Side-chain swaps in a minibinder against a phage integrase SAM-like domain

The starting design was a helical minibinder of 71 residues, set against an N-terminal phage integrase SAM-like domain-containing protein from Bacillota. All structures and binding effects described here were predicted by computation, and none was measured.

Target sequence: MTFADFIQLYMKDFEERVKPSTKANKVHPIELKIILFFGKKVLEGIKPTDVHKWQNELKNYRNKNSEGYSETYLRSINNQLTAIFNYAVKYYGLKENPCHKAGTSL

Starting binder sequence: SEAVERIADIIAQSDPEAQKALYQLIFAFMRTDDDGSLERAYRSLSREYPDASDKLSRVYKLLLLYRRERQ

Predicted starting complex, target first:
Amino acid sequence: MTFADFIQLYMKDFEERVKPSTKANKVHPIELKIILFFGKKVLEGIKPTDVHKWQNELKNYRNKNSEGYSETYLRSINNQLTAIFNYAVKYYGLKENPCHKAGTSL
Amino acid sequence: SEAVERIADIIAQSDPEAQKALYQLIFAFMRTDDDGSLERAYRSLSREYPDASDKLSRVYKLLLLYRRERQ
């Protein structure tokens, strides 16, 4: 199962748990930078070194004005990735969360 | 990449219904390496979500650019 396949199941699971009256106001989209980086990788094959490479790419990104992502945004997207893999460990048979051993340079 | 950042910006500025359409296009992109299959997904989504058609067109073109950058 690829990460993209898992993410579709993950999003469906949370969609079904959100009450209809609040769903439209509280949909928290999965960050594109997670989906595009990890999406074609086999879920169980994602290593701490892959997570570290991803973190470094985000940390080093600069736009046309030489601006990087804020520390708050970097923490938020890293927390989202960690939560996604925790869910995979708990419900989808992943042996360990690769975010726990990647270290944090954020 | 520049393409990824531009796609992310479009999604972030989109209302929830447009975001739903755009994520379906992203997942179609992740499931196929074939430009023809991606185009068919884009056209189908544009019909289903007519108010998101302009955004779908922009993201579709950026996904093609992103794929070429990876080759």

The binder met the target mainly through its first two helices. Its Ile7 and Ile26 lay against target Leu32, while Val4, Phe29, Met30 and, from the fourth helix, Tyr66 gathered around target Leu36. Binder Tyr23 and Phe27 covered target Ile35 and nearby residues. Among the polar contacts, binder Glu5 reached target Lys33 and Tyr69, Arg31 met target Gln8, and Asp33 paired with target Lys40. Each design below was made from the running best and compared with it.

1. Once the swap of isoleucine 26 to threonine was in the sequence, predicted affinity was lower. Both side chains, on the binder's second helix, rested against target Leu32. Threonine is smaller and carries a hydroxyl, so it probably made a poorer partner for leucine despite keeping the contact. Ile26 was retained.

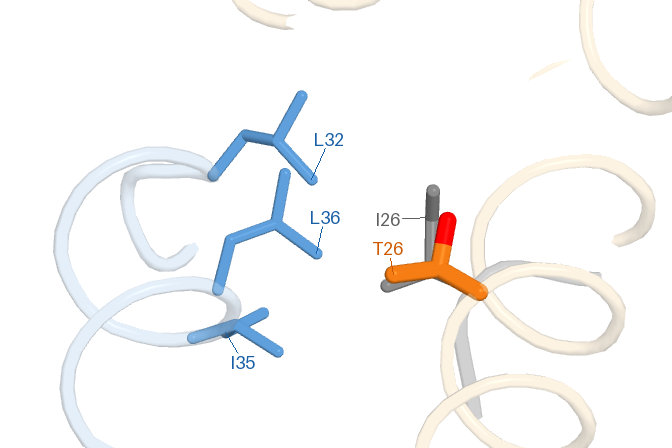
Isoleucine 26 to threonine beside target Leu32, Ile35 and Leu36, with the old side chain gray, the new one orange and target residues blue. Here and below, any dashes link polar atoms that lie close in one sampled model; only those that persist from model to model count as bonds in the text.

2. Changing tyrosine 66 to isoleucine yielded a binder predicted to grip the target less firmly than the running best. The ring had reached target Leu36, whereas the shorter isoleucine found no lasting partner. Binder Tyr23 also lost its contacts with target Pro29, Ile30 and Ile35, and new contacts elsewhere apparently did not compensate. Tyr66 stayed.

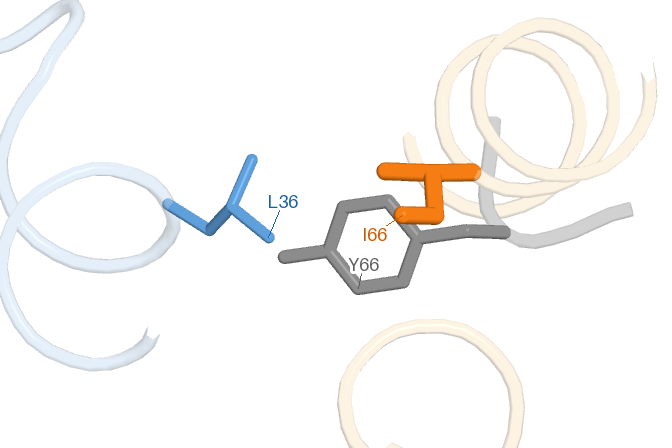
Tyrosine 66 to isoleucine, shown with target Leu36.

3. With glutamine 19 changed to valine, modelled binding was maintained. On the second helix, glutamine had only grazed target Pro29, and valine only grazed His28. Binder Tyr23 lost its hold on target Pro29 and Ile30 while the first helix gained contacts, perhaps an even exchange. The swap was not carried forward.

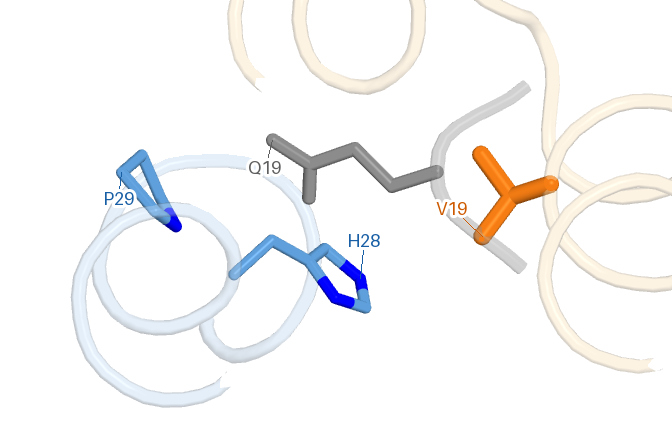
Glutamine 19 to valine near target His28 and Pro29.

4. Once glutamate 5 to alanine and aspartate 33 to glutamate were introduced together, computed affinity fell. Alanine gave up the first helix's salt bridge to target Lys33, hydrogen bond to Tyr69 and contact with Tyr61. In the binder's loop, Glu33 preserved the salt bridge to target Lys40. Position 5 was the likelier cause, although the pair could not be separated. Neither swap was kept.

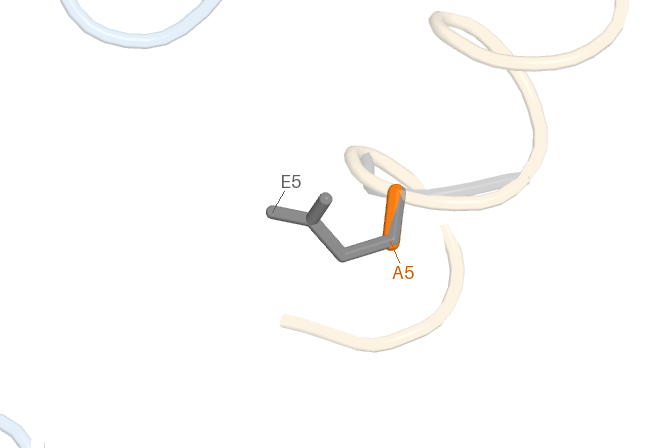
Glutamate 5 to alanine, with the old binder laid onto the new pose and no target residue close enough to draw.

5. Swapping phenylalanine 27 to isoleucine gave a binder expected to hold the target about as firmly. The ring had spanned target Ile7, Gln8, Met11 and Ile35, of which isoleucine reached only Gln8. A new hydrogen bond from the binder's Met30 backbone to target Lys40 may have offset the loss. The running best kept Phe27.

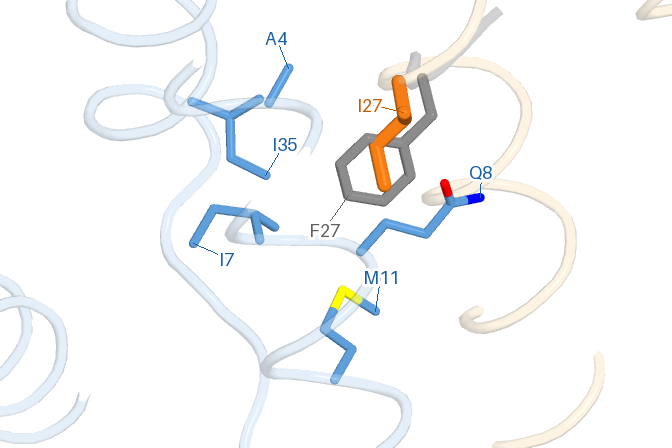
Phenylalanine 27 to isoleucine among target Ala4, Ile7, Gln8, Met11 and Ile35.

6. With glutamate 5 shortened to aspartate, binding was predicted to remain about the same. Aspartate no longer lay against target Tyr61, but it kept the salt bridge to Lys33 and the hydrogen bond to Tyr69. This suggested that the carboxylate mattered more than the length of the side chain. Glu5 remained.

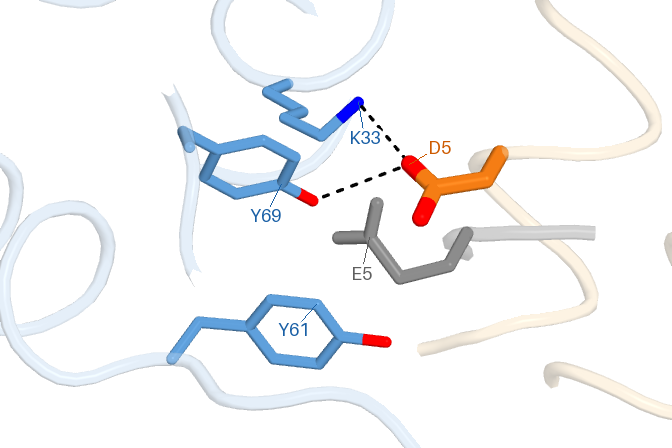
Glutamate 5 to aspartate with target Lys33, Tyr61 and Tyr69.

7. Once glutamate 2 to serine and methionine 30 to leucine were in place, predicted affinity was higher. Position 2 had little contact with the target in either form. Leu30 kept methionine's contacts with target Ala4, Leu36, Gly39 and Lys40 and added Ile35, while binder Arg70 gained a salt bridge to target Glu57. Branched leucine may have filled the site better, but neither swap was tested alone. This design became the running best.

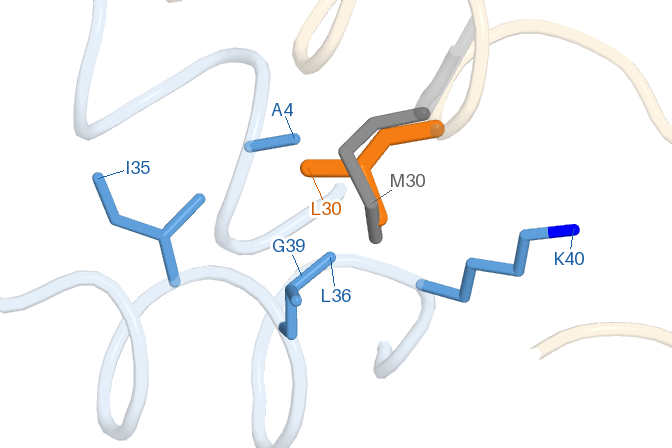
Methionine 30 to leucine among target Ala4, Ile35, Leu36, Gly39 and Lys40.

8. Changing phenylalanine 27 to leucine produced a binder with a weaker predicted grip. Leucine still touched target Ala4 and Gln8 but missed Ile7, Met11 and Ile35, and binder Arg70 lost its salt bridge. Isoleucine had shed similar contacts without penalty in an earlier background, so ring loss alone did not explain the result; the accompanying shifts may have counted. Phe27 stayed.

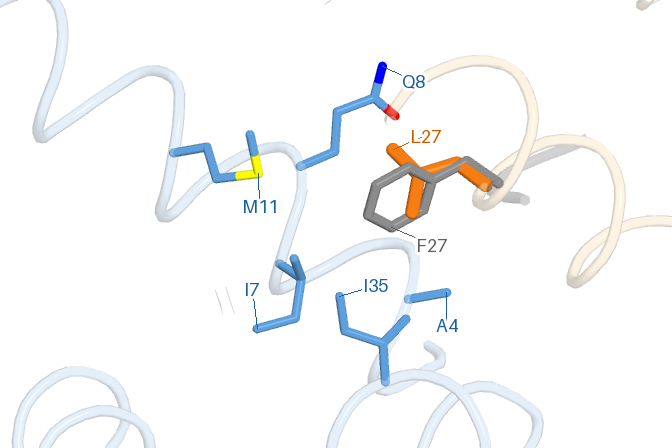
Phenylalanine 27 to leucine with target Ala4, Ile7, Gln8, Met11 and Ile35.

9. With glutamate 5 changed to leucine, modelled binding was greatly reduced. Leucine lay against target Tyr61 and Tyr69 but could not hydrogen-bond to the latter, and the link between binder Arg70 and target Glu57 disappeared. Nonpolar contact seemed a poor substitute for a carboxylate here, and the swap was discarded.

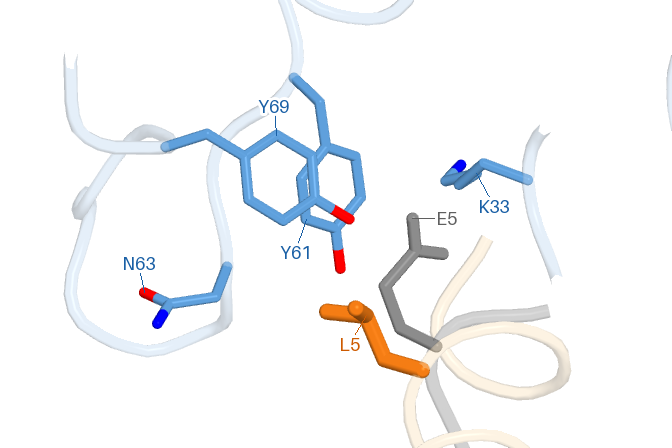
Glutamate 5 to leucine near target Lys33, Tyr61, Asn63 and Tyr69.

10. Once alanine 8 to methionine and tyrosine 23 to glutamate were combined, expected affinity dropped. Met8 extended from the first helix onto target Leu32 and Lys33, which alanine had scarcely reached. Glu23, however, surrendered the tyrosine's contacts with target Pro29 and Ile35 and its hydrogen bond to the Ile30 backbone. That loss may have outweighed the gain, though either swap could have contributed. Both were set aside.

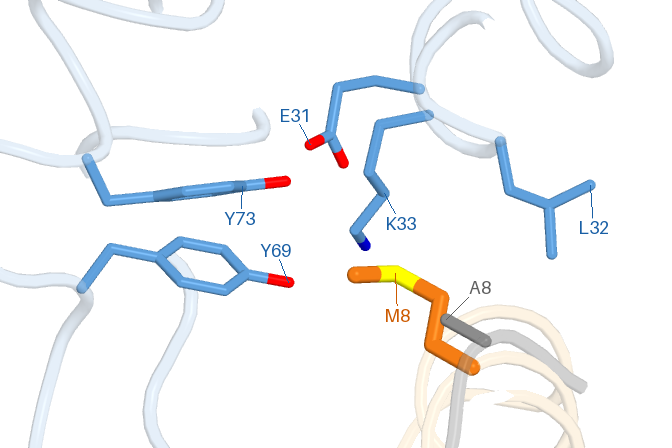
Alanine 8 to methionine with target Glu31, Leu32, Lys33, Tyr69 and Tyr73.

11. Swapping alanine 8 to glutamate yielded a binder predicted to grip the target more firmly. Like methionine, glutamate reached target Leu32 and Lys33, but it also formed a salt bridge with the lysine. That pairing appeared to outweigh the nearby negative charge of target Glu31. The design became the running best.

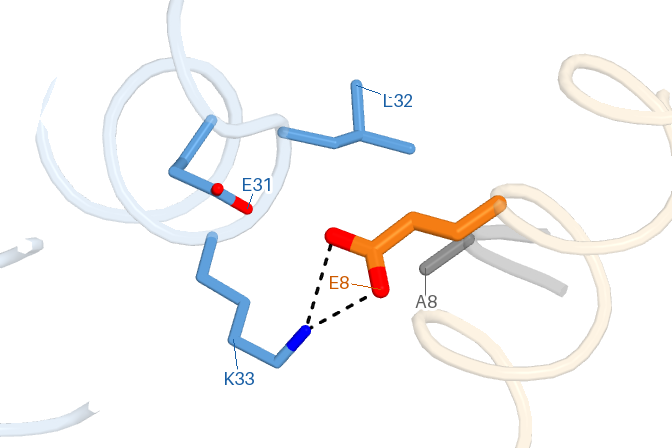
Alanine 8 to glutamate beside target Glu31, Leu32 and Lys33.

12. With leucine 65 changed to glutamate, computed binding was reduced. Neither residue, on the fourth helix, made lasting contact with the target, so the contacts offered no explanation. An effect on the binder's own fold was possible. Leu65 was retained.

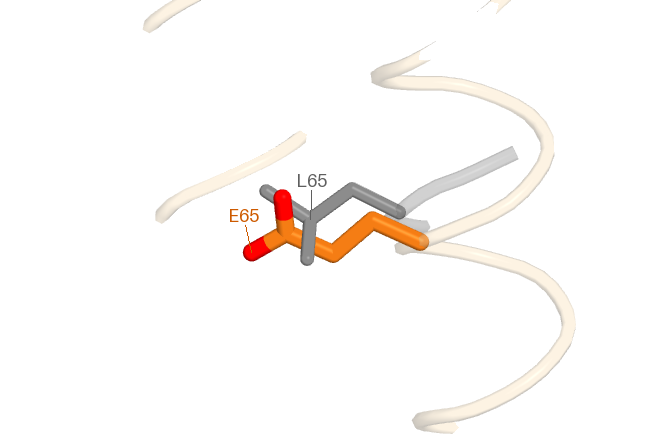
Leucine 65 to glutamate, with no target residue close enough to draw.

13. Once glutamate 5 to leucine was introduced again, now alongside Glu8, predicted affinity was far lower. Leucine kept contact with target Tyr61 but lost Tyr69 altogether, and binder Arg70 again parted from target Glu57. The acid at position 8 apparently could not stand in for Glu5, which was kept.

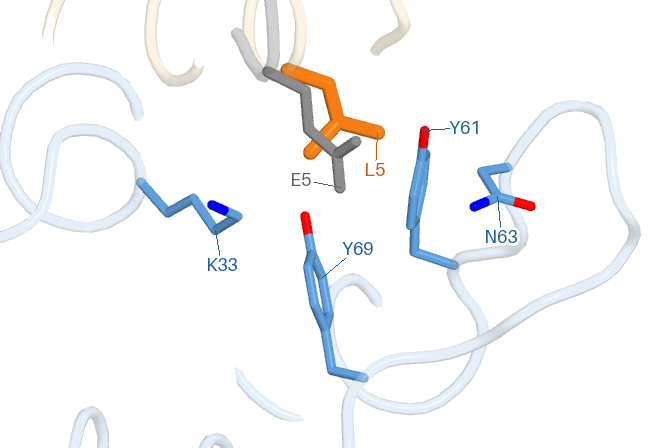
Glutamate 5 to leucine in the Glu8 background, with target Lys33, Tyr61, Asn63 and Tyr69.

14. Pairing tyrosine 23 to phenylalanine with leucine 63 to glycine gave a binder expected to hold less firmly. Phe23 settled against target Met11, Pro29 and Ile35, improving on the tyrosine's by now faint contacts. Gly63 lost a slight touch on target Leu36, and binder Glu5 lost its bond to target Tyr69. Glycine may have loosened the fourth helix, but its effect was not isolated. Neither swap was adopted.

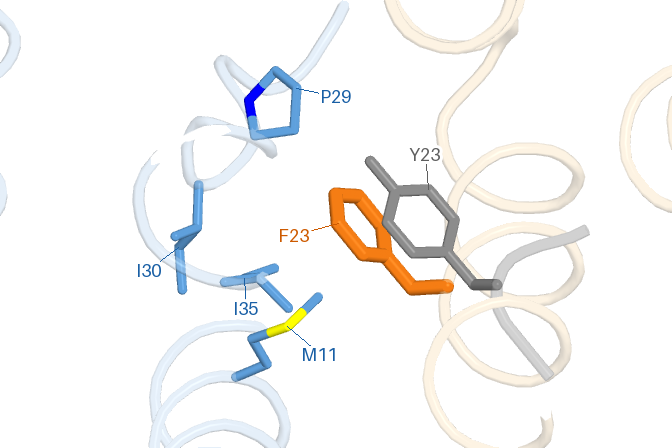
Tyrosine 23 to phenylalanine with target Met11, Pro29, Ile30 and Ile35.

15. With glutamate 8 changed to leucine, predicted binding was sharply reduced. Leucine still lay on target Leu32 and Lys33, but the salt bridge was gone, and binder Ile7 slipped off Leu32. Together with design 11, this suggested that charge, more than bulk, made position 8 useful. Glu8 stayed.

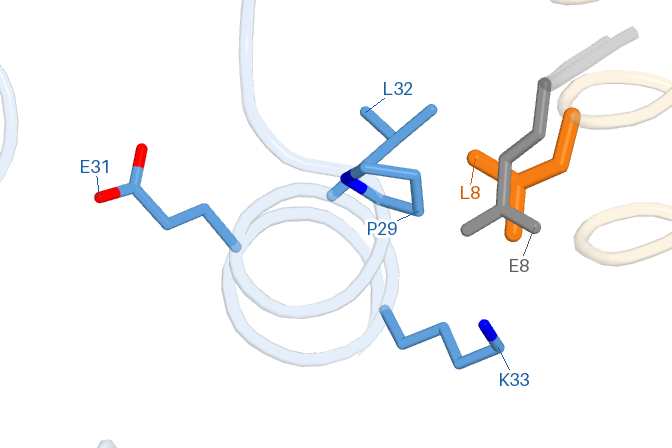
Glutamate 8 to leucine near target Pro29, Glu31, Leu32 and Lys33.

16. Once leucine 30 to alanine and arginine 31 to aspartate were in the sequence, modelled affinity was far lower. Alanine only brushed the site that leucine had filled and no longer reached target Leu36. Asp31 lost the hydrogen bond to target Gln8 and put a negative charge near target Asp5. Both changes plausibly hurt, in unknown shares, and both were dropped.

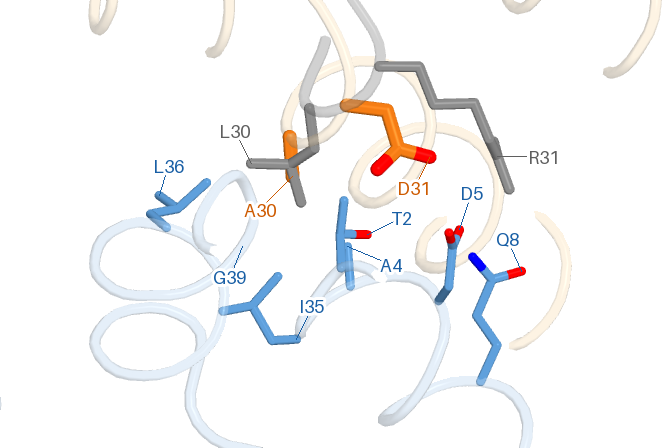
Leucine 30 to alanine and arginine 31 to aspartate, with target residues including Ala4, Asp5, Gln8 and Leu36.

17. Changing arginine 31 to asparagine yielded a binder predicted to hold the target less firmly. The shorter, neutral side chain lost the hydrogen bond to target Gln8 and only skimmed Asp5. A new salt bridge from binder Lys20 to target Glu15 did not rescue it. Arginine's reach and charge probably suited this edge, and Arg31 remained.

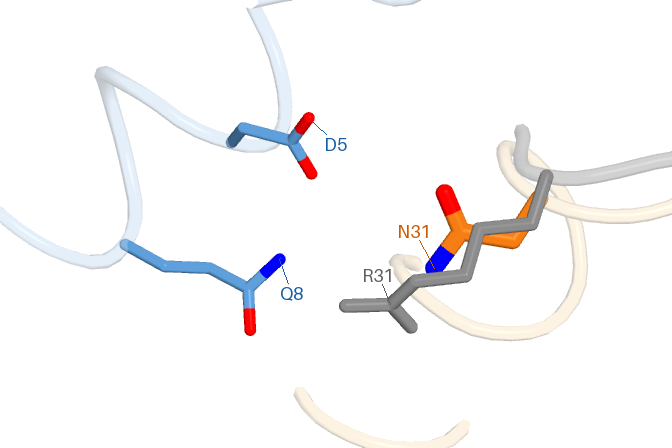
Arginine 31 to asparagine beside target Asp5 and Gln8.

18. With leucine 30 to glutamate and tyrosine 66 to phenylalanine applied, computed binding was maintained. Glu30 still lay against target Ala4, Leu36 and Gly39 and added hydrogen bonds with Lys40. Phe66 kept the ring's contact with target Leu36 but lost the hydroxyl's bond to its backbone. Gains and losses may have cancelled, and the running best was unchanged.

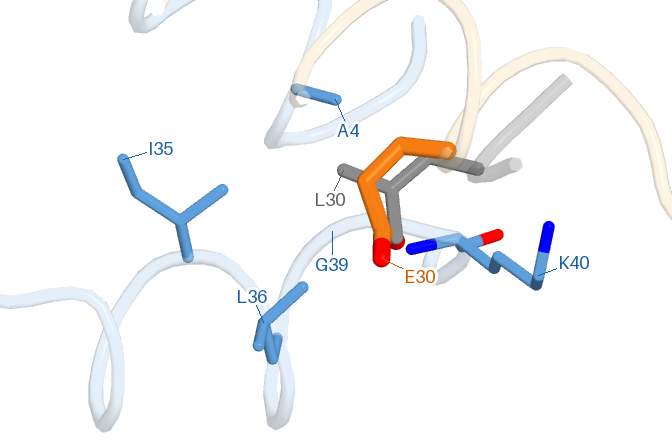
Leucine 30 to glutamate among target Ala4, Ile35, Leu36, Gly39 and Lys40.

19. Once isoleucine 11 was changed to valine, predicted affinity was higher. Although smaller, valine sat against target Leu32, which isoleucine had only grazed. Binder Tyr23 also reached Leu32 as Ile7 left it, Glu8 gained a hydrogen bond to the target's Lys33 backbone, and Phe29 met target Lys40. Removing a little bulk may have let the first helix settle more closely. The swap was kept.

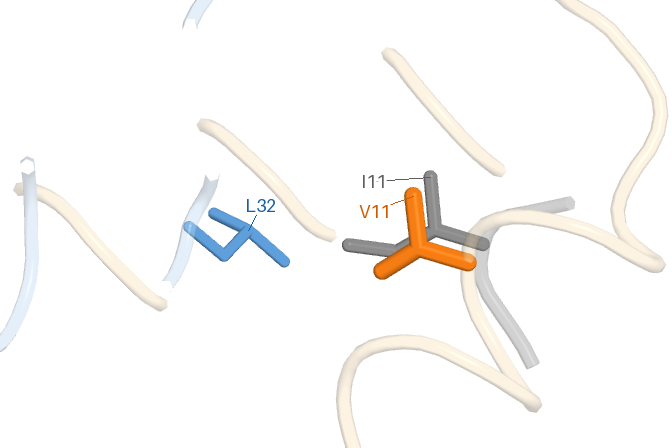
Isoleucine 11 to valine with target Leu32.

Design 19 was the best overall, carrying Ser2, Glu8, Val11 and Leu30. It was predicted to bind far better than the starting design, and its interface was modelled with confidence.

Final binder sequence: SSAVERIEDIVAQSDPEAQKALYQLIFAFLRTDDDGSLERAYRSLSREYPDASDKLSRVYKLLLLYRRERQ

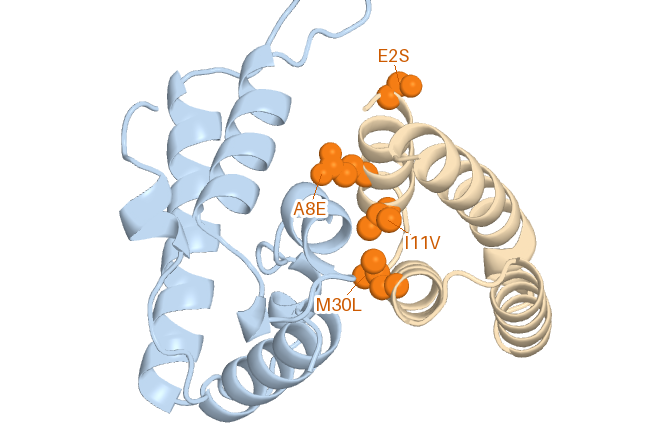
The final complex, with the target pale blue, the binder pale orange and the side chains that differ from the start as orange spheres.

For this target, the predictions favored a largely nonpolar center with charged partners around it. Target Leu32 was best served by binder Val11 and Ile26, with Tyr23 alongside. Target Ile35 and Leu36 were covered by Phe27, Phe29, Leu30 and an aromatic ring at position 66. Position 30 appeared to need enough bulk to fill its site, though glutamate was tolerated in one pairing. Around this center, the predictions favored an acid at position 5 for target Tyr69 and Lys33, glutamate at position 8 for Lys33, and arginine at position 31 near target Gln8 and Asp5. An acid at position 33 paired with target Lys40, but its necessity was untested.

The predictions weighed most heavily against leucine at position 5 or 8, and against combining Ala30 with Asp31. They also disfavored Thr26, Leu27, Asn31 and Ile66, as well as glutamate at position 65, even though that position made no lasting contact with the target.